# Designing an antibody against centromere protein M

The target is centromere protein M from Strongyloidea (residues unprefixed): MQQKSPIVLIVAGEESELIVRALSEVFCAAFHISSSVLVIDLTSESVREKLHEGLDRAVHSTVPLAILNGVDHLGWDSPLILHAFADDSSLTTSRALLLLTMKKNFHVSKEQCEKSVMEYLSAKWINGGGSADNVFPILSRIMQFLICL

The starting antibody Fv (heavy chain H:, light chain L:, each numbered sequentially): VH: EVQLQESGPSLVKPSQTLSLTCSVTGDLVSRRAWSWIRKFPGNKLEYMGYIEYDGDAEYHPSLKSRISITRDTSKNQHYLQLSSVTTEDTATYYCANLDKNYWGEGTLVTVSA VL: DIVLTQSPATLSVTPGDSVSLSCRASQSIEGDLHWYQQKSHESPRLLIKYALVLFSGIPSRFSGSGSGTDFTLSINSVETEDFGMYFCQQDLGDDNTFGGGTKLEIK

Structure prediction before any mutation:
Amino acid sequence: MQQKSPIVLIVAGEESELIVRALSEVFCAAFHISSSVLVIDLTSESVREKLHEGLDRAVHSTVPLAILNGVDHLGWDSPLILHAFADDSSLTTSRALLLLTMKKNFHVSKEQCEKSVMEYLSAKWINGGGSADNVFPILSRIMQFLICL
Amino acid sequence: EVQLQESGPSLVKPSQTLSLTCSVTGDLVSRRAWSWIRKFPGNKLEYMGYIEYDGDAEYHPSLKSRISITRDTSKNQHYLQLSSVTTEDTATYYCANLDKNYWGEGTLVTVSA
Amino acid sequence: DIVLTQSPATLSVTPGDSVSLSCRASQSIEGDLHWYQQKSHESPRLLIKYALVLFSGIPSRFSGSGSGTDFTLSINSVETEDFGMYFCQQDLGDDNTFGGGTKLEIK
């Protein structure tokens, strides 16, 4: 059985967590999933420990969907964890869907938004201790799909 | 090349309404948010407010009761109105988009009896 | 309102000196701090976005650092065209404010 990279969707905007919750409910209804969806608050303390534990539990779950809120608050090496899940995870038998949120508003029309999101996230993660050589490849892997509210 | 140009009166009497126009060329008013900033004598800057790409405006709380920012997408312009001005409103007024570093040349407005 | 306090108010230097300008926020603004330069009779010019990122076309002698409440703009080897006013600005959420400015002047 071949392991596939997760599908990553980023939703940006003040209402992003509400929209992502609604999307997860539609997904679960469409696929007849009744169990609760894993939700991780990336703005909390000890995010690294919680993220590792939470994603490991998702691997053992029957629901291949996780919500990660506040992606712009990840610490230096927490984006490397997301890169591993976006790139190559040998721990799951199905393609997972990761719904990532951030509450930042970019004040541009939706077709202009990708560049603004890239600039903002790279600045936040470099300021958190990352190097450009590490941060930009991670962003290119996780910014597959983007919705700016 | 994007250019912003402020226009309007350079002298306004106290209690009147200050009205300024920002003309945008090289970009669309509907594409991004547009801000008004003013610089007081003494080199202090104040962010006054902005109009969103969709036409909604937000204002600094200290000005909220007397400021209005509007736009006309067909003319590719946006506008500042500041009512009930006093001599403390004497400043150089700029229209801008801060994220793209678009700034007008600024226009000095003096409020004097 | 988030207050940005810039120090010093005036910094007198000789071309070639290296300098640091401070901006302190009254509460955490994370990394949502931007630096502007304004020379006499000119409009403000963006130097640094998000505390760290050099804006396109800005010389590499400018750099930024800091997060949370304490931020620094550094100029390595000041040139004669660098004299003027420097402002920090924050836009966390929709709450936009400017600092009071630092004047960089020739000694």

However plausible they look, all structures and binding effects here are computed, not measured.

## Trial 1: H:E52H

H:Glu52 in CDR-H2 hydrogen-bonds to His107 and rests against it. What happens with histidine here?

Result: The substitution is predicted to be harmful, so the starting design remains the incumbent. No reliable pose emerges; His107 may prefer a carboxylate partner to another imidazole.

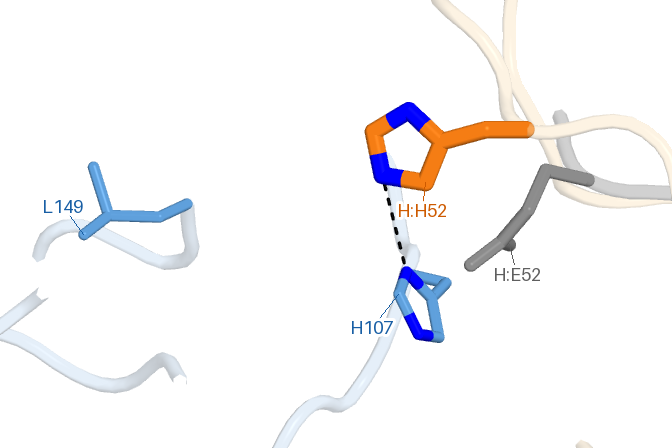
H:E52H near His107 and Leu149, with the old side chain gray, the new one orange and target residues blue. Only one of the repeated predictions is pictured each time, with dashes for its possible hydrogen bonds; the text follows the consensus of the predictions, so the two can differ.

## Trial 2: H:Y53D

H:Tyr53 in CDR-H2 lies against the loop residues His107, Val108 and Ser109. How does aspartate fare?

Result: Aspartate is predicted to be harmful and is dropped. The binding mode becomes uncertain, perhaps because a short, charged side chain covers this loop poorly.

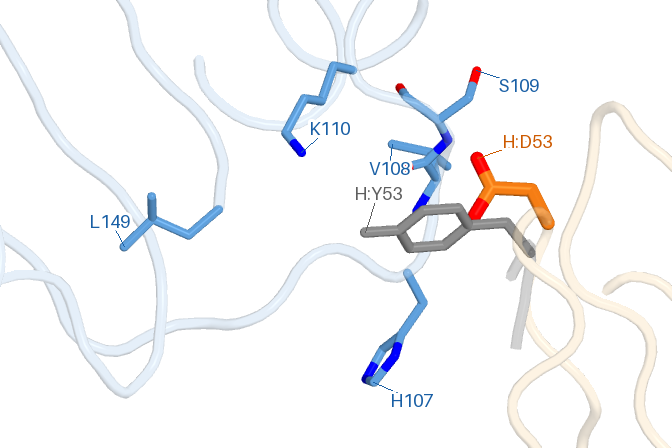
H:Y53D, overlaid on the earlier pose, near His107, Val108 and Ser109.

## Trial 3: L:D32L and L:K49E

L:Asp32 in CDR-L1 forms a salt bridge with Lys104, and framework residue L:Lys49 forms one with Glu119. What follows from changing both?

Result: The pair, predicted to be harmful, is discarded. No dependable pose is found. Removing one charge and reversing the other probably breaks both bridges, but neither substitution can be blamed individually.

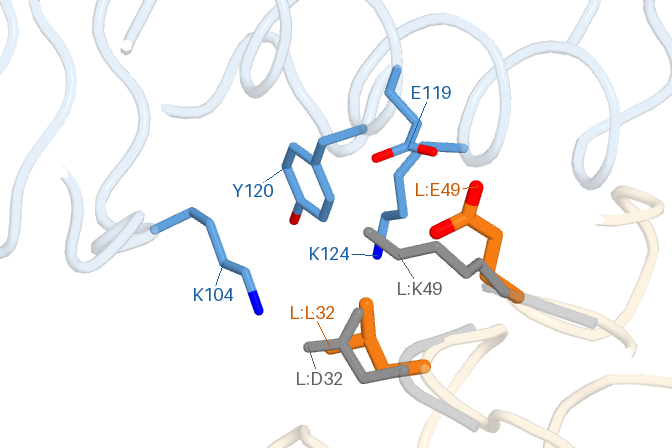
L:D32L and L:K49E, overlaid on the earlier pose, near Lys104 and Glu119.

## Trial 4: L:G31I

L:Gly31 in CDR-L1 only grazes Lys124. What does isoleucine do here?

Result: It is predicted to be helpful, giving a new incumbent. L:Ile31 nestles against Ala123, Lys124 and Asn127, probably covering helix surface that glycine leaves bare. Elsewhere, H:Arg31 trades its Gln112 contact for a salt bridge with Glu111, H:Ala33 loses its backbone hydrogen bond to His107, and H:Tyr53 leaves Ser109.

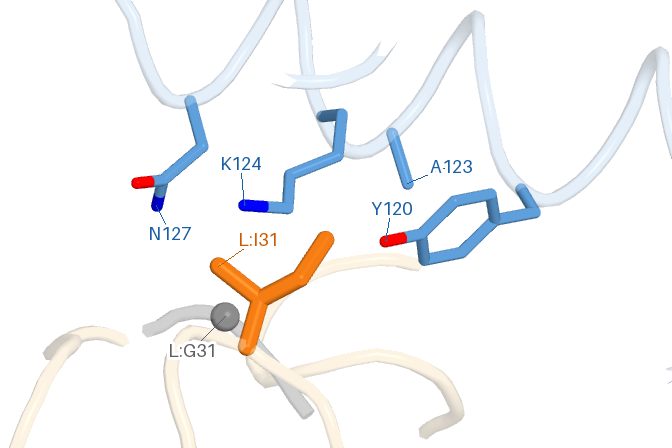
L:G31I beside Tyr120, Ala123, Lys124 and Asn127.

## Trial 5: H:A33W

H:Ala33 in CDR-H1 now just brushes His107. How does tryptophan compare?

Result: The change is predicted to be neutral, and the incumbent stays. Tryptophan leans on His107 while H:Tyr53 loses that contact, so the two may cancel. New light-chain contacts with Lys104, Tyr120 and Asn127 bring no evident benefit.

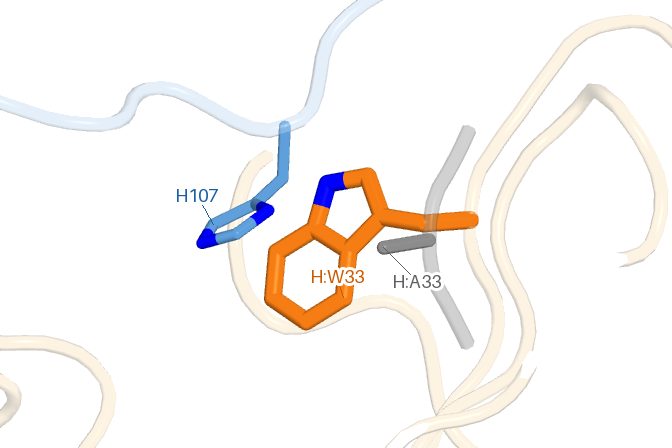
H:A33W beside His107.

## Trial 6: H:K100N and L:L52I

H:Lys100 in CDR-H3 sits near the like-charged Lys115, while L:Leu52 in CDR-L2 touches Asn127. What do these substitutions do together?

Result: Together they are predicted to be helpful, and both join the incumbent. H:Asn100 hydrogen-bonds to Gln112, and L:Ile52 meets Ala123 and Ile126. Reduced repulsion, better nonpolar packing or both could be responsible. Among other shifts, L:Ile31 reaches Tyr120, while H:Tyr53 leaves His107 and L:Tyr50 leaves Ala123.

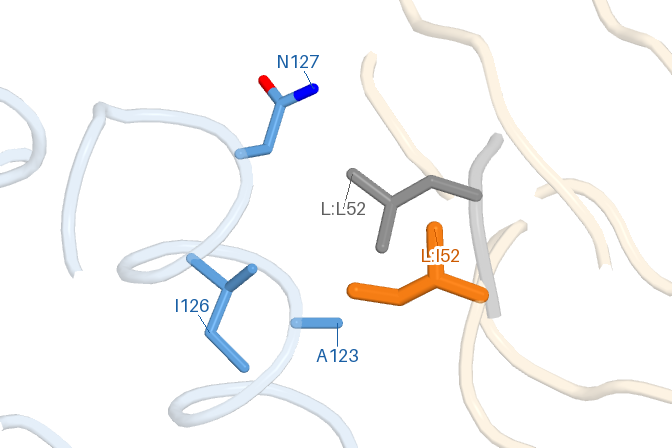
L:L52I beside Ala123, Ile126 and Asn127.

## Trial 7: L:V53L

L:Val53 in CDR-L2 makes only glancing contact with Glu119, Ser122 and Ala123. What is the effect of leucine?

Result: Leucine is carried forward, as it is predicted to be helpful. It settles against Glu119 and Ala123, its extra length probably closing a gap to the helix. H:Tyr53 regains His107 and L:Tyr50 regains Ala123, though L:Ser67 loses a hydrogen bond to Asn127.

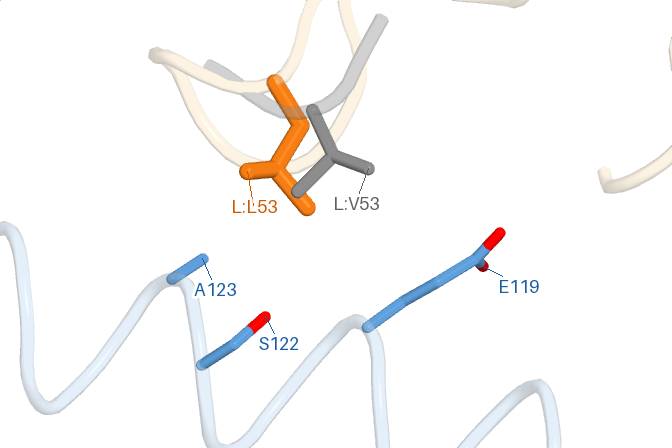
L:V53L beside Glu119, Ser122 and Ala123.

## Trial 8: L:E30L and L:D91H

L:Glu30 in CDR-L1 forms a salt bridge with Lys124, and L:Asp91 in CDR-L3 lightly touches Lys104. How does replacing both turn out?

Result: This combination is predicted to be very harmful and is rejected. The complex cannot be placed with confidence. Losing acids near these lysines is a likely cause, though each substitution's share is unknown.

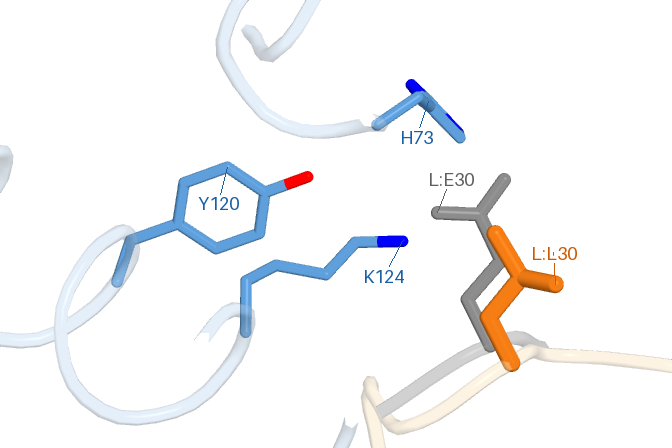
L:E30L, overlaid on the earlier pose, near His73, Tyr120 and Lys124.

## Trial 9: H:R31K

H:Arg31 in CDR-H1 now only skims Ser109, Glu111 and Gln112. What about lysine?

Result: The swap is predicted to be harmless, but without a gain the incumbent stands. Lysine keeps the charge and faint contact with Ser109 and Glu111, so probably little is at stake.

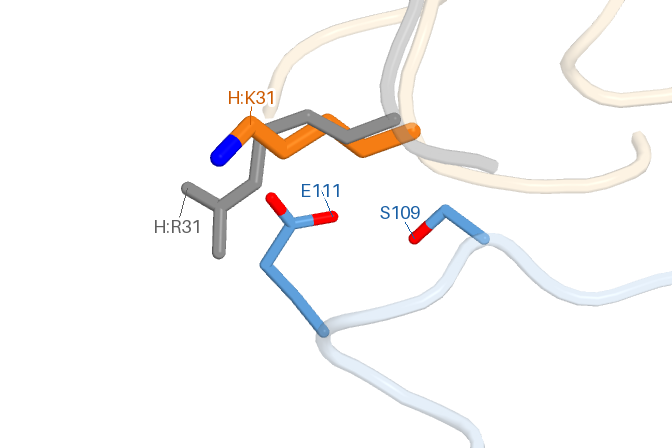
H:R31K near Ser109 and Glu111.

## Trial 10: L:E30D

L:Glu30 pairs with Lys124. What happens when it is shortened to aspartate?

Result: Shortening is predicted to be neutral and is not adopted. L:Asp30 keeps the salt bridge and rests against Lys124, suggesting that charge matters more than reach.

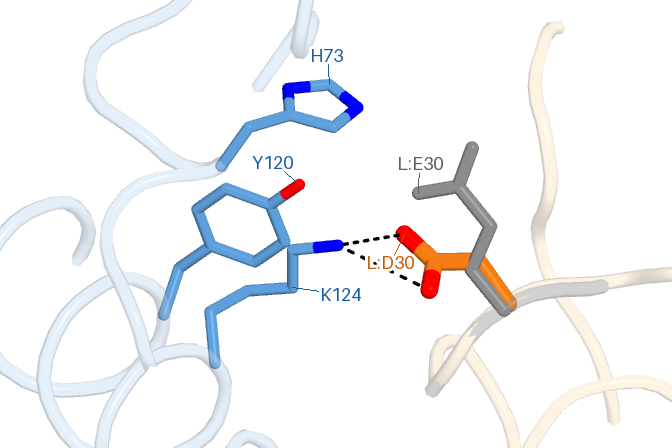
L:E30D near His73, Tyr120 and Lys124.

## Trial 11: H:Y50D

H:Tyr50 in CDR-H2 presses against His107. How does aspartate perform in its place?

Result: The incumbent is unchanged, with aspartate predicted to be harmless. It makes no lasting target contact, so the tyrosine's packing appears dispensable.

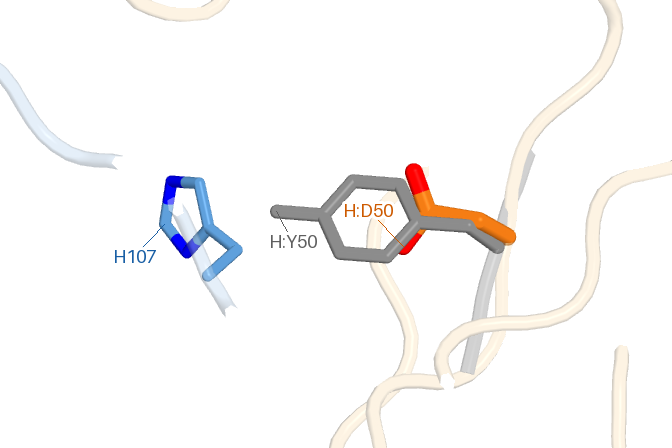
H:Y50D near His107.

## Trial 12: H:E52D and L:G93T

H:Glu52 hydrogen-bonds to His107, whereas L:Gly93 in CDR-L3 has no stable target contact. What comes of changing both?

Result: The pair is predicted to be neutral and is not kept. H:Asp52 hardly reaches His107, and L:Thr93 stays clear of the target. Given trial 1, an acid at H:52 may matter more than the hydrogen bond itself.

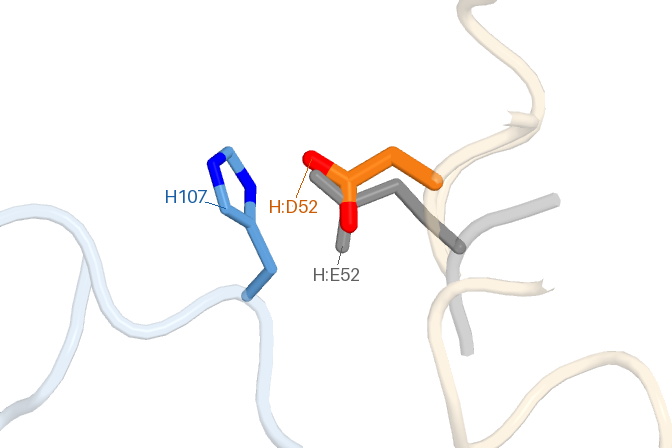
H:E52D near His107.

## Trial 13: L:D94N

L:Asp94 in CDR-L3 hydrogen-bonds to His107. What does its uncharged counterpart do?

Result: Asparagine is predicted to be harmless, leaving the incumbent in place. The hydrogen bond survives, so it apparently needs no charge, although H:Tyr53 slips off His107.

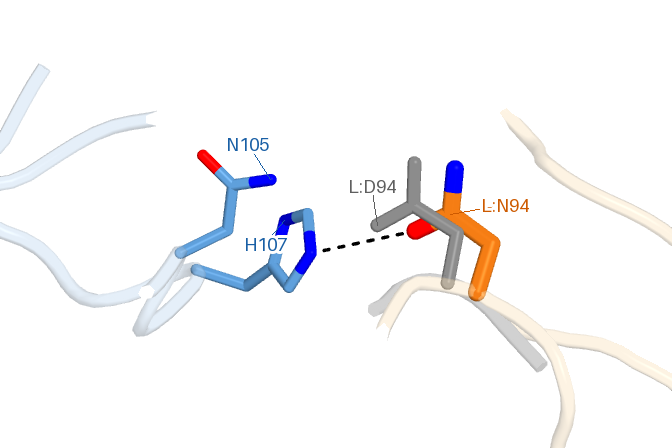
L:D94N near Asn105 and His107.

## Trial 14: L:E30W

L:Glu30 still forms its salt bridge with Lys124. How does tryptophan fare here?

Result: Tryptophan is predicted to be severely harmful and is set aside. No trustworthy pose remains. Together with trials 8 and 10, this suggests that Lys124 needs an acidic partner, though bulk may also hurt.

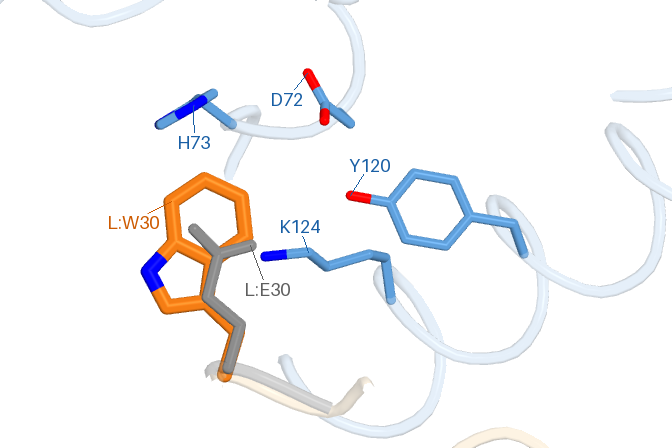
L:E30W near Asp72, His73, Tyr120 and Lys124.

## Trial 15: H:Y53L

H:Tyr53 lies against His107, Val108 and Ser109. What does leucine do there?

Result: This substitution is predicted to be helpful and enters the incumbent. Leucine keeps Val108 and Ser109 but gives up His107. Considering trial 2, the loop seems to favor nonpolar packing without needing a ring. The contacts alone do not explain why leucine beats tyrosine.

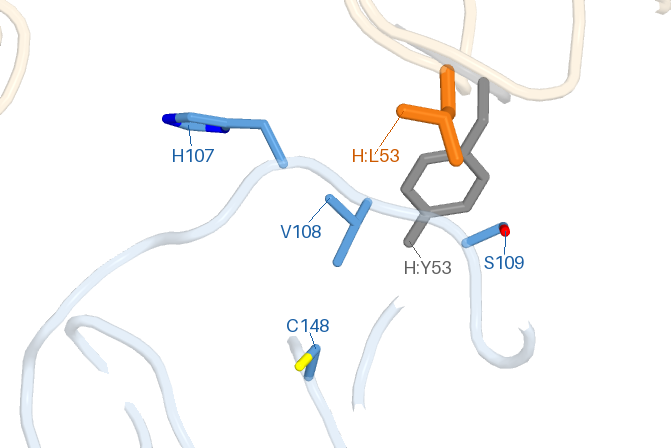
H:Y53L beside His107, Val108 and Ser109.

## The final design

The best design carries H:Y53L, H:K100N, L:G31I, L:L52I and L:V53L. It is predicted to be far better than the start and has a confidently modelled interface, in which H:Asn100 now hydrogen-bonds to Lys115.

Final sequence: VH: EVQLQESGPSLVKPSQTLSLTCSVTGDLVSRRAWSWIRKFPGNKLEYMGYIELDGDAEYHPSLKSRISITRDTSKNQHYLQLSSVTTEDTATYYCANLDNNYWGEGTLVTVSA VL: DIVLTQSPATLSVTPGDSVSLSCRASQSIEIDLHWYQQKSHESPRLLIKYAILLFSGIPSRFSGSGSGTDFTLSINSVETEDFGMYFCQQDLGDDNTFGGGTKLEIK

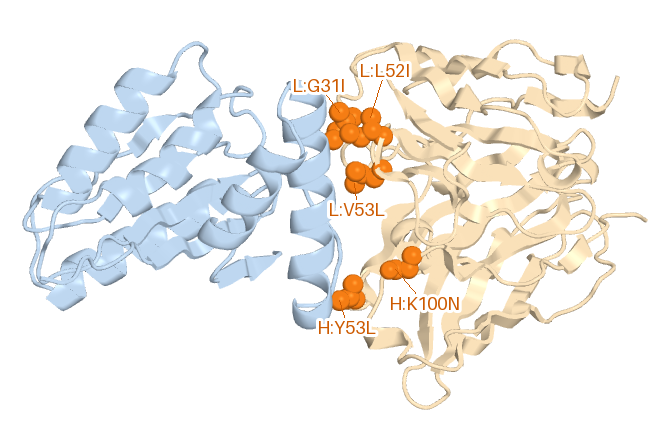
The final complex, with the target pale blue, the binder pale orange and side chains that differ from the start as orange spheres.

## What this target wants

The predictions favor aliphatic side chains against the helix around Ala123: isoleucine at L:31 and leucine at L:53, alongside the untested L:Tyr50. Isoleucine at L:52 and asparagine at H:100 are supported only as a pair. On the loop, Val108 and Ser109 suit leucine at H:53.

They also favor complementary charges: glutamate or aspartate at L:30 facing Lys124, an acid at H:52 near His107 and, on joint evidence, L:Asp32 opposite Lys104 and L:Lys49 opposite Glu119. Positions H:31, H:33, H:50, L:93 and L:94 tolerate the substitutions tried.

What the predictions disfavor is histidine at H:52, aspartate at H:53 and, most strongly, a hydrophobic residue in place of the acid at L:30.